# Fitting a nanobody to a helical face of a DUF2594 protein

This site on a DUF2594 family protein from Flammeovirga offered no charged side chain to pair with. Its mostly helical surface mixed flexible methionines and small residues with amides and threonines, so a binder had to cover nonpolar patches while leaving polar groups their hydrogen bonds. All complexes described here were modelled, and every binding outcome is a prediction, not a measurement.

Target sequence: MDENMIAMQFANAINTAESEAQIVQMMQGAFTMLQTMNLPEENIKDIAGKVSTFLETLEVEAGSQPEKNKAQAVKTLAELIG

Starting nanobody: EVQLVESGGGLVQPGGSLRLSCAASGVTSSDNPMGWFRQAPGKGREFVATHKTEGGIARTNYADSVKGRFTISRDNAGNSVYLQMNSLRAEDTAVYYCLFLEYNLGPNLFFYDYWGQGTQVTVSS

Numbering runs sequentially along each chain and follows no antibody scheme. At the start, the nanobody's CDR3 loop reached across the target from M1 to M33, while its framework and CDR2 met target residues T32 to N38. Each variant carried two swaps in the nanobody and was compared with the parent, the best design up to that point.

## Y103F and L109Q

In CDR3, Y103 rested against target M33, and L109 against target Q9 and M26. Binding was evaluated for Y103F with L109Q, and the pair was predicted to hurt it badly. No reliable pose emerged. Placing an amide where leucine had covered methionine may have been costly, though the lost tyrosine hydroxyl could also have mattered.

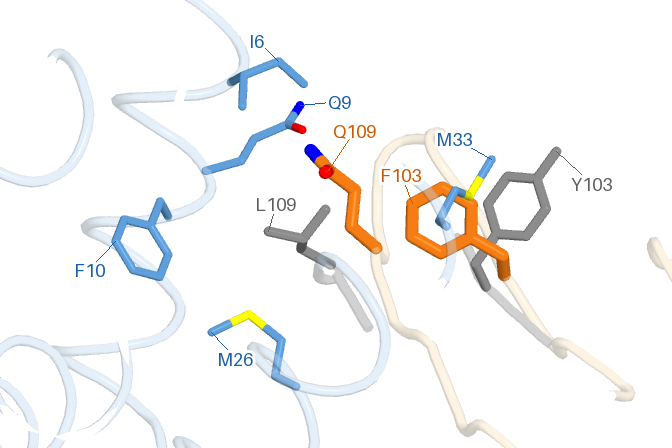
L109Q and Y103F overlaid on the parent's pose near target Q9, M26 and M33, with old side chains gray, new ones orange and target residues blue. Here and below, any dashes link polar atoms that lie close in one sampled model; the text goes by what most predictions agree on, which may be fewer bonds.

## L101S and Y112P

L101 touched target M33, and Y112 touched target Q25, both from CDR3. For predicted binding, L101S with Y112P was strongly detrimental. The model could not place the nanobody with confidence. Serine removed nonpolar bulk and proline restricted the backbone, either of which might have unsettled the loop.

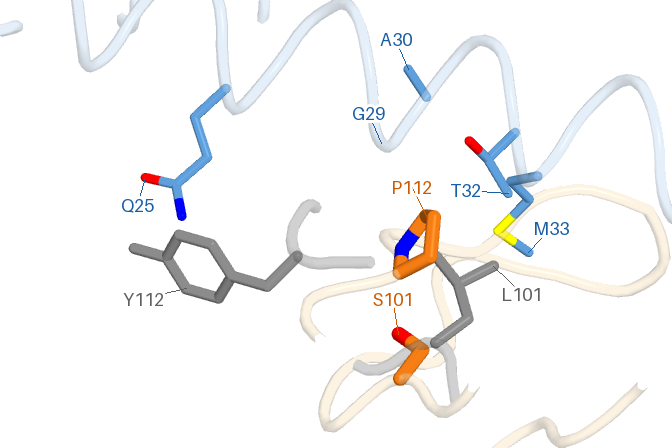
Y112P and L101S overlaid on the parent's pose, with target Q25, T32 and M33.

## L105F and P107V

Midway along CDR3, L105 met target M1, and the backbone of P107 hydrogen-bonded to target N12. With L105F and P107V, modelled engagement fell far below the parent's. The pose was too uncertain to show whether the added ring or the branched valine was responsible.

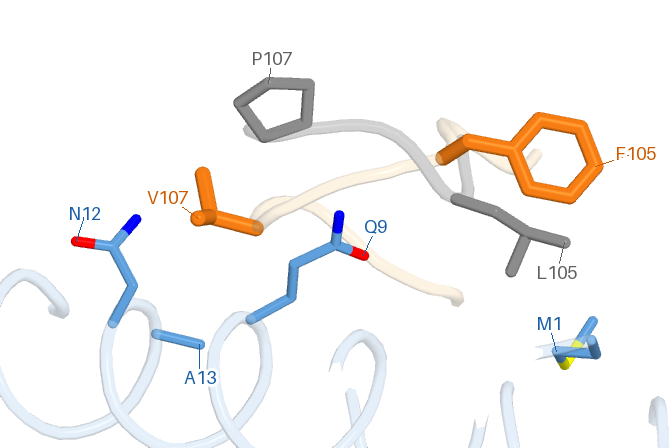
L105F and P107V overlaid on the parent's pose, with target M1, Q9 and N12.

## G106Q and F111V

In CDR3, G106 grazed target Q9, while F111 covered target G29, A30 and M33. G106Q with F111V was a predicted setback. Q106 only brushed target M5 and Q9, and V111 kept G29 and A30 but lost M33. The pose shifted, and the bond from P107 to target N12 disappeared. Valine was probably too short to span the patch, although the glycine swap may have contributed to the shift.

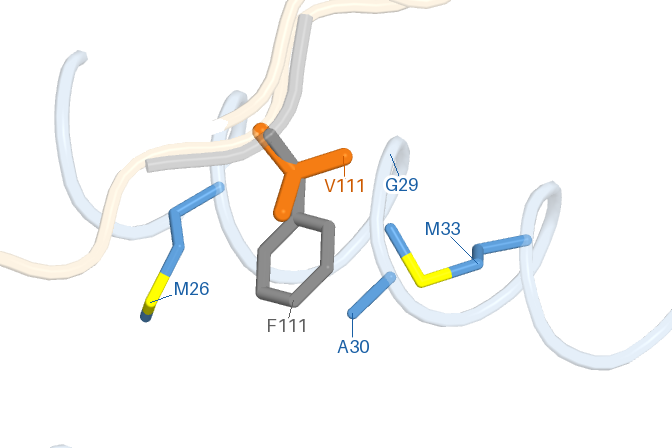
F111V beside target G29, A30 and M33.

## T50I and Y103F

T50 in CDR2 lay against target T36, and Y103 against target M33. T50I with Y103F was evaluated next and was predicted to hurt binding severely. No dependable pose was found. Each swap removed a hydroxyl, and both variants containing Y103F had now fared badly, which cast suspicion on it without isolating it.

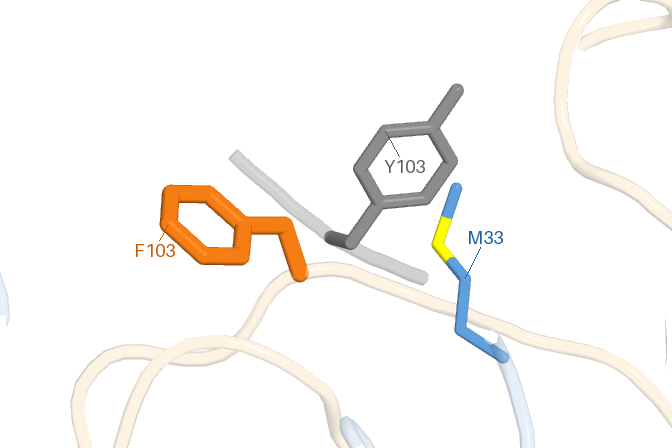
Y103F overlaid on the parent's pose beside target M33.

## A58G and Y112G

A58 in CDR2 had no consistent contact with the target, whereas Y112 leaned on target Q25. In the computed comparison, A58G with Y112G was highly detrimental. The placement of the nanobody became uncertain. Glycine, like the earlier proline, may have left too little side chain at position 112, and it could have loosened both loops.

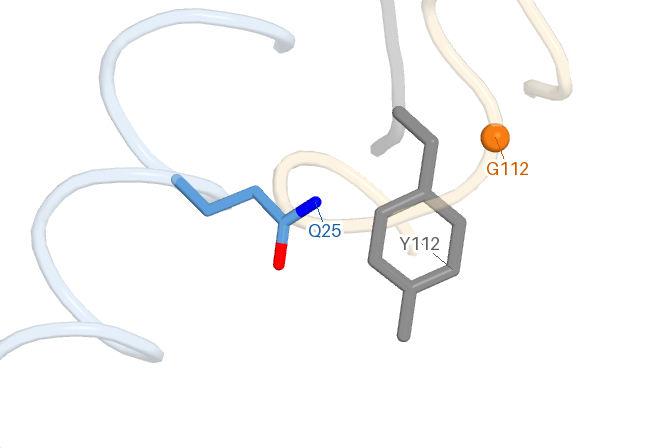
Y112G overlaid on the parent's pose beside target Q25.

## T50R and Y112I

T50 touched target T36, and Y112 touched target Q25. With T50R and Y112I, predicted engagement improved on the parent's, and this variant became the new parent.

R50 kept the contact with target T36 and added a hydrogen bond to it, while I112 stayed against target Q25. Elsewhere, framework D64 gained a hydrogen bond to target N38, and L101 reached target G29. Arginine plausibly suited this spot because it combines a long aliphatic stem with a hydrogen-bonding tip. Isoleucine showed that position 112 could do without a ring, but the credit belonged to the pair.

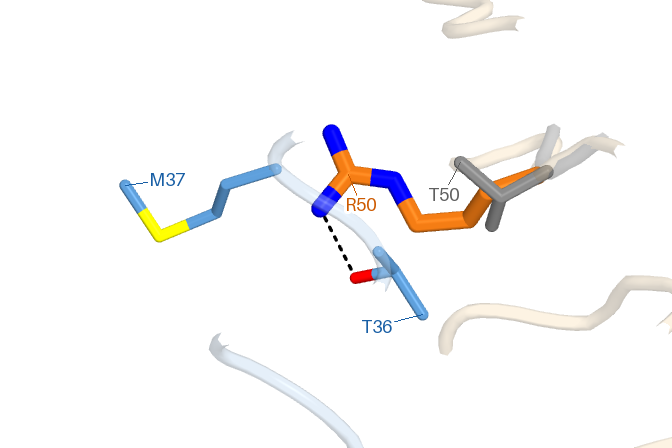
T50R beside target T36 and M37.

## P107L and D113E

In CDR3, P107 made its backbone bond to target N12, and D113 touched target G29 and T32, hydrogen-bonding to the latter. P107L with D113E was a predicted improvement, and both swaps were carried forward.

L107 traded the backbone bond for contact with target N12 and A13. E113 kept the bond to target T32 and now lay against Q28. Binder R50 and K52 picked up target M33, and N104 met target M26. In exchange, F47 lost target N38, L101 lost G29 and Y103 lost M33. Leucine's reach, greater than that of proline or valine, and the longer acid may together have let the loop settle differently.

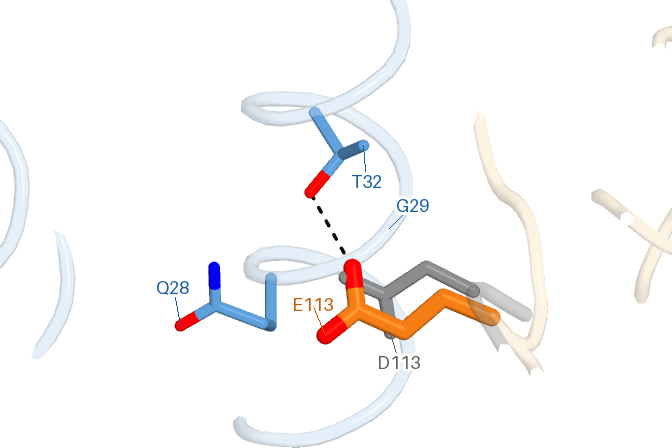
D113E beside target Q28, G29 and T32.

## L101I and F110L

L101 touched target M33, while F110 in CDR3 lay among target Q9, F10, A13, M26 and A30. When L101I and F110L were evaluated, they hurt predicted binding greatly. The model gave no trustworthy pose. F110 had bridged two helical stretches, which leucine may have been too small to do, and isoleucine's branching could also have disturbed position 101.

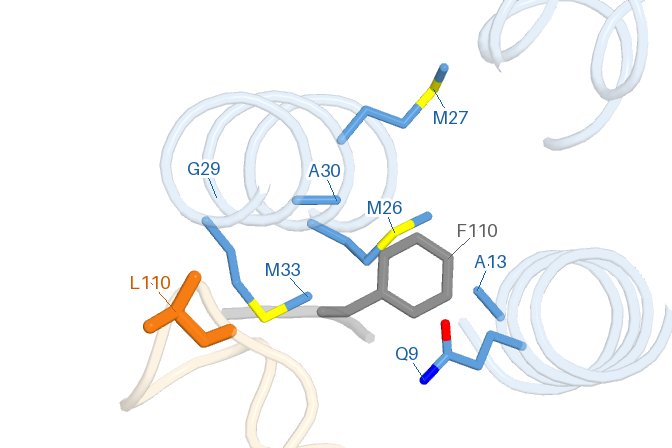
F110L among target Q9, A13, M26 and A30.

## R50W and F110W

R50 contacted target M33 and T36 and hydrogen-bonded to T36, and F110 occupied its niche between target F10 and M26. For modelled binding, R50W with F110W was severely detrimental. No pose could be assigned with confidence. Tryptophan could not reproduce arginine's flexible reach and may have overfilled the space at 110, where a smaller residue had also accompanied a large loss.

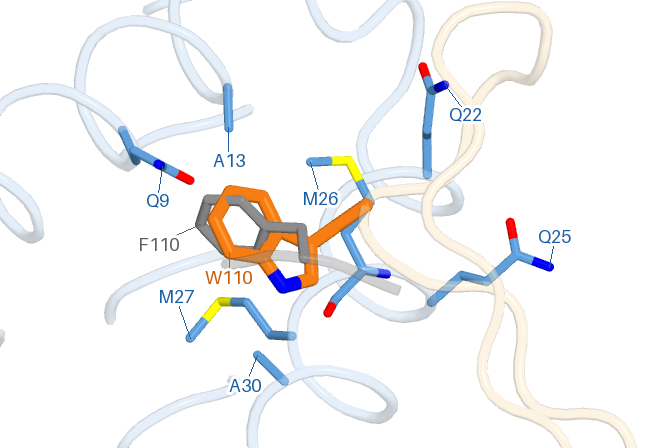
F110W overlaid on the parent's pose among target Q9, A13, M26 and A30.

## R50E and L99I

R50 held its bond to target T36, and L99, at the base of CDR3, rested on target T32. Computed engagement with R50E and L99I was greatly reduced relative to the parent. The complex had no convincing pose. Glutamate reversed the charge and removed arginine's hydrogen-bond donors, a plausible cause, though the changed shape at 99 could not be excluded.

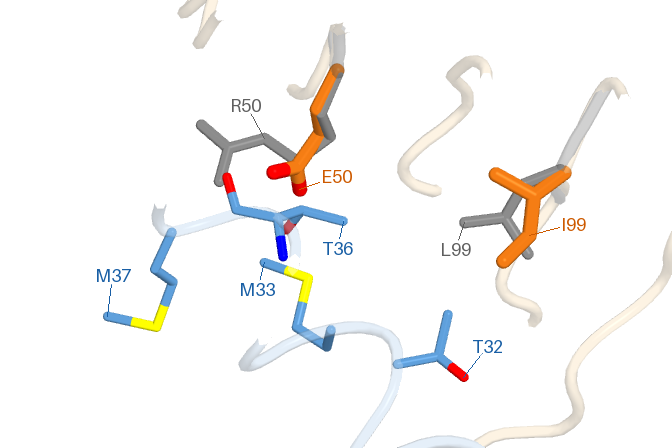
R50E and L99I overlaid on the parent's pose, with target T32, M33 and T36.

## L109M and F111M

L109 now touched target I6, Q9 and F10, with a backbone bond to Q9, and F111 covered target G29 and M33. L109M with F111M was a setback in the prediction. M109 preserved all of leucine's contacts, whereas M111 kept target M33 but lost G29. This pointed tentatively to position 111, where a flat ring seemed to span the glycine and methionine better than either valine or methionine did.

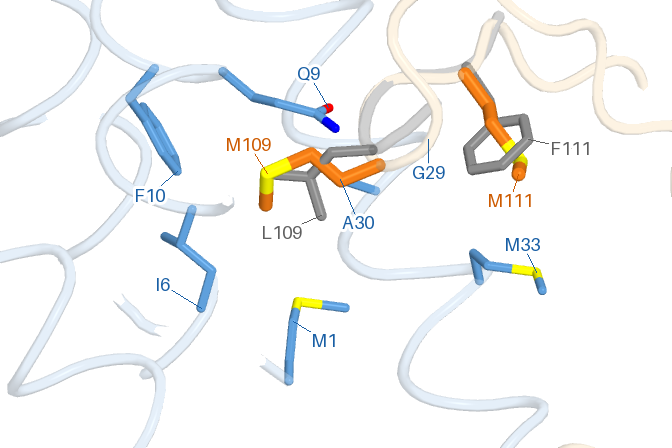
L109M and F111M beside target I6, Q9, F10, G29 and M33.

## L99R and N104M

In CDR3, L99 touched target T32, and N104 touched target M26. Evaluated together, L99R and N104M were predicted to do binding great harm. The pose was left unresolved. Arginine may have brought a long, charged side chain into a snug spot, but the swap at 104 remained a possible cause.

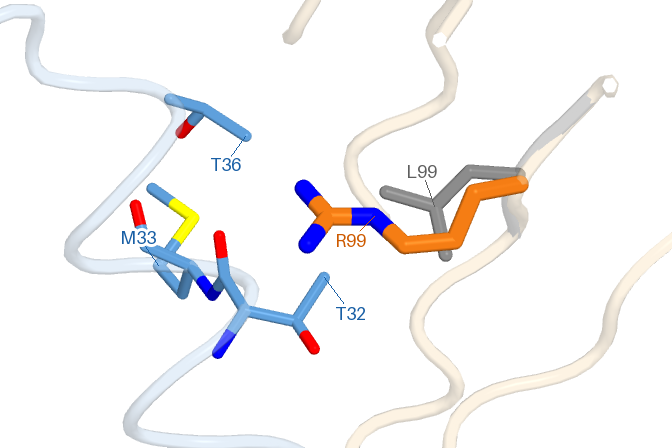
L99R overlaid on the parent's pose near target T32, M33 and T36.

## L99H and L101Y

L99 and L101 sat against target T32 and M33, respectively. For expected binding, L99H with L101Y was very detrimental. The model settled on no credible pose. The rings may have crowded the helix, and since isoleucine at either position had also accompanied large losses, leucine's particular shape may have mattered.

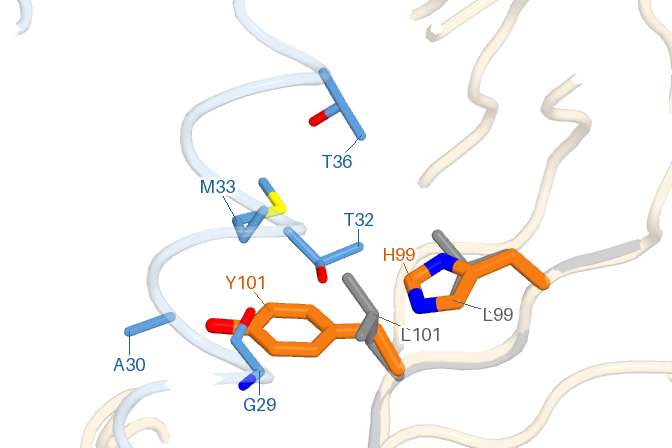
L101Y and L99H overlaid on the parent's pose, with target G29, T32, M33 and T36.

## Y103R and G106S

Neither Y103 nor G106 in CDR3 made a lasting contact with the target in this parent. With Y103R and G106S, predicted engagement rose above the parent's, and both swaps were kept.

Neither new side chain touched the target consistently. L101 gained contact with target T32, while N104 lost target M26. These contacts did not explain the gain, which may have come indirectly through the loop's shape.

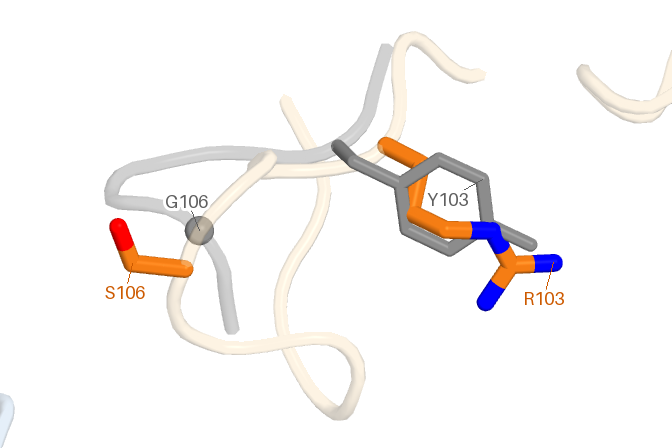
Y103R and G106S, with no target residue near enough to be drawn.

## L107F and L109F

L107 lay against target Q9, N12 and A13, and L109 against target Q9 and F10, with its backbone bond to Q9. L107F with L109F was a large predicted setback.

F107 kept target N12 and A13 but exchanged Q9 for M26. F109 kept its contacts and added target M1, I6 and A30, and E113 gained target G29. The wider contact did not account for the loss. One possibility was that more rings beside F110 strained the loop.

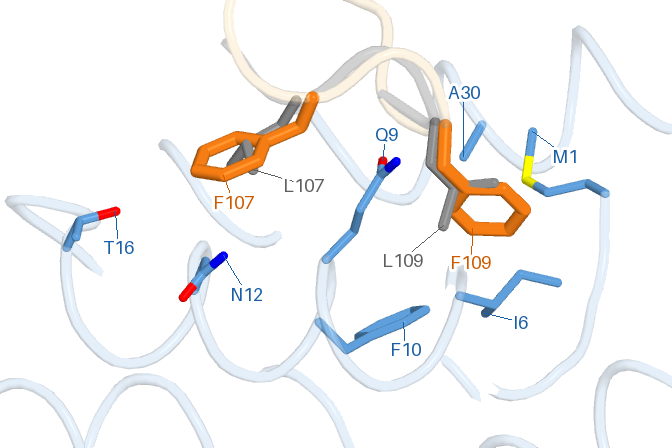
L109F and L107F beside target M1, I6, Q9, F10, N12 and A30.

## The design with T50R, Y103R, G106S, P107L, Y112I and D113E

The best design overall was the Y103R and G106S variant, which carried these six swaps. It was predicted to bind far better than the starting nanobody, and its interface was modelled with confidence.

Final sequence: EVQLVESGGGLVQPGGSLRLSCAASGVTSSDNPMGWFRQAPGKGREFVARHKTEGGIARTNYADSVKGRFTISRDNAGNSVYLQMNSLRAEDTAVYYCLFLERNLSLNLFFIEYWGQGTQVTVSS

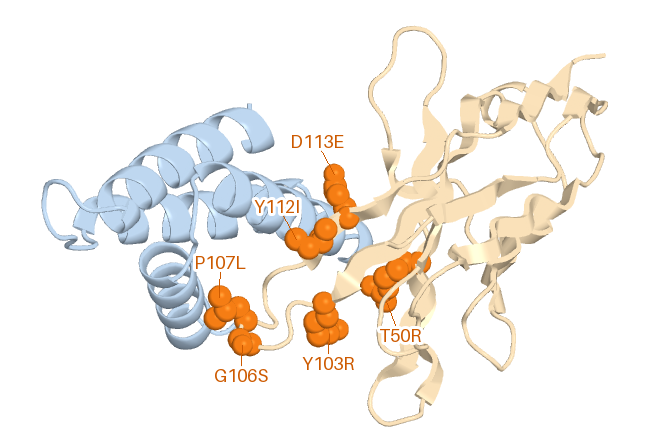
The whole final complex, with the target pale blue, the nanobody pale orange and the side chains that differ from the start as orange spheres.

## What this target wants

Because the swaps came in pairs, each preference is an inference. The predictions favored a largely nonpolar CDR3 face with closely matched shapes. F110 bridged target F10, A13, M26 and A30, and F111 spanned target G29 and M33, with phenylalanine favored at both. Leucine suited positions 99 and 101 against target T32 and M33, and positions 107 and 109 along target Q9 to A13. Isoleucine served at 112 beside target Q25 and M26.

Around that face, the predictions favored hydrogen bonds from R50 to target T36, E113 to target T32, and N108 and the L109 backbone to target Q9. Framework N61, Y62 and D64 bonded to the target's T36 to N38 stretch, while F37, F47 and W115 added aromatic contact; none of these was varied. Positions 103 and 106 ended up off the interface and accepted polar residues.

The predictions argued against resizing 110 or 111, replacing the leucines at 99 and 101, and putting glycine or proline at 112. They also disfavored isoleucine, tryptophan or glutamate at 50, glutamine at 109, and rings at 107 and 109 together, even though those rings touched more of the target.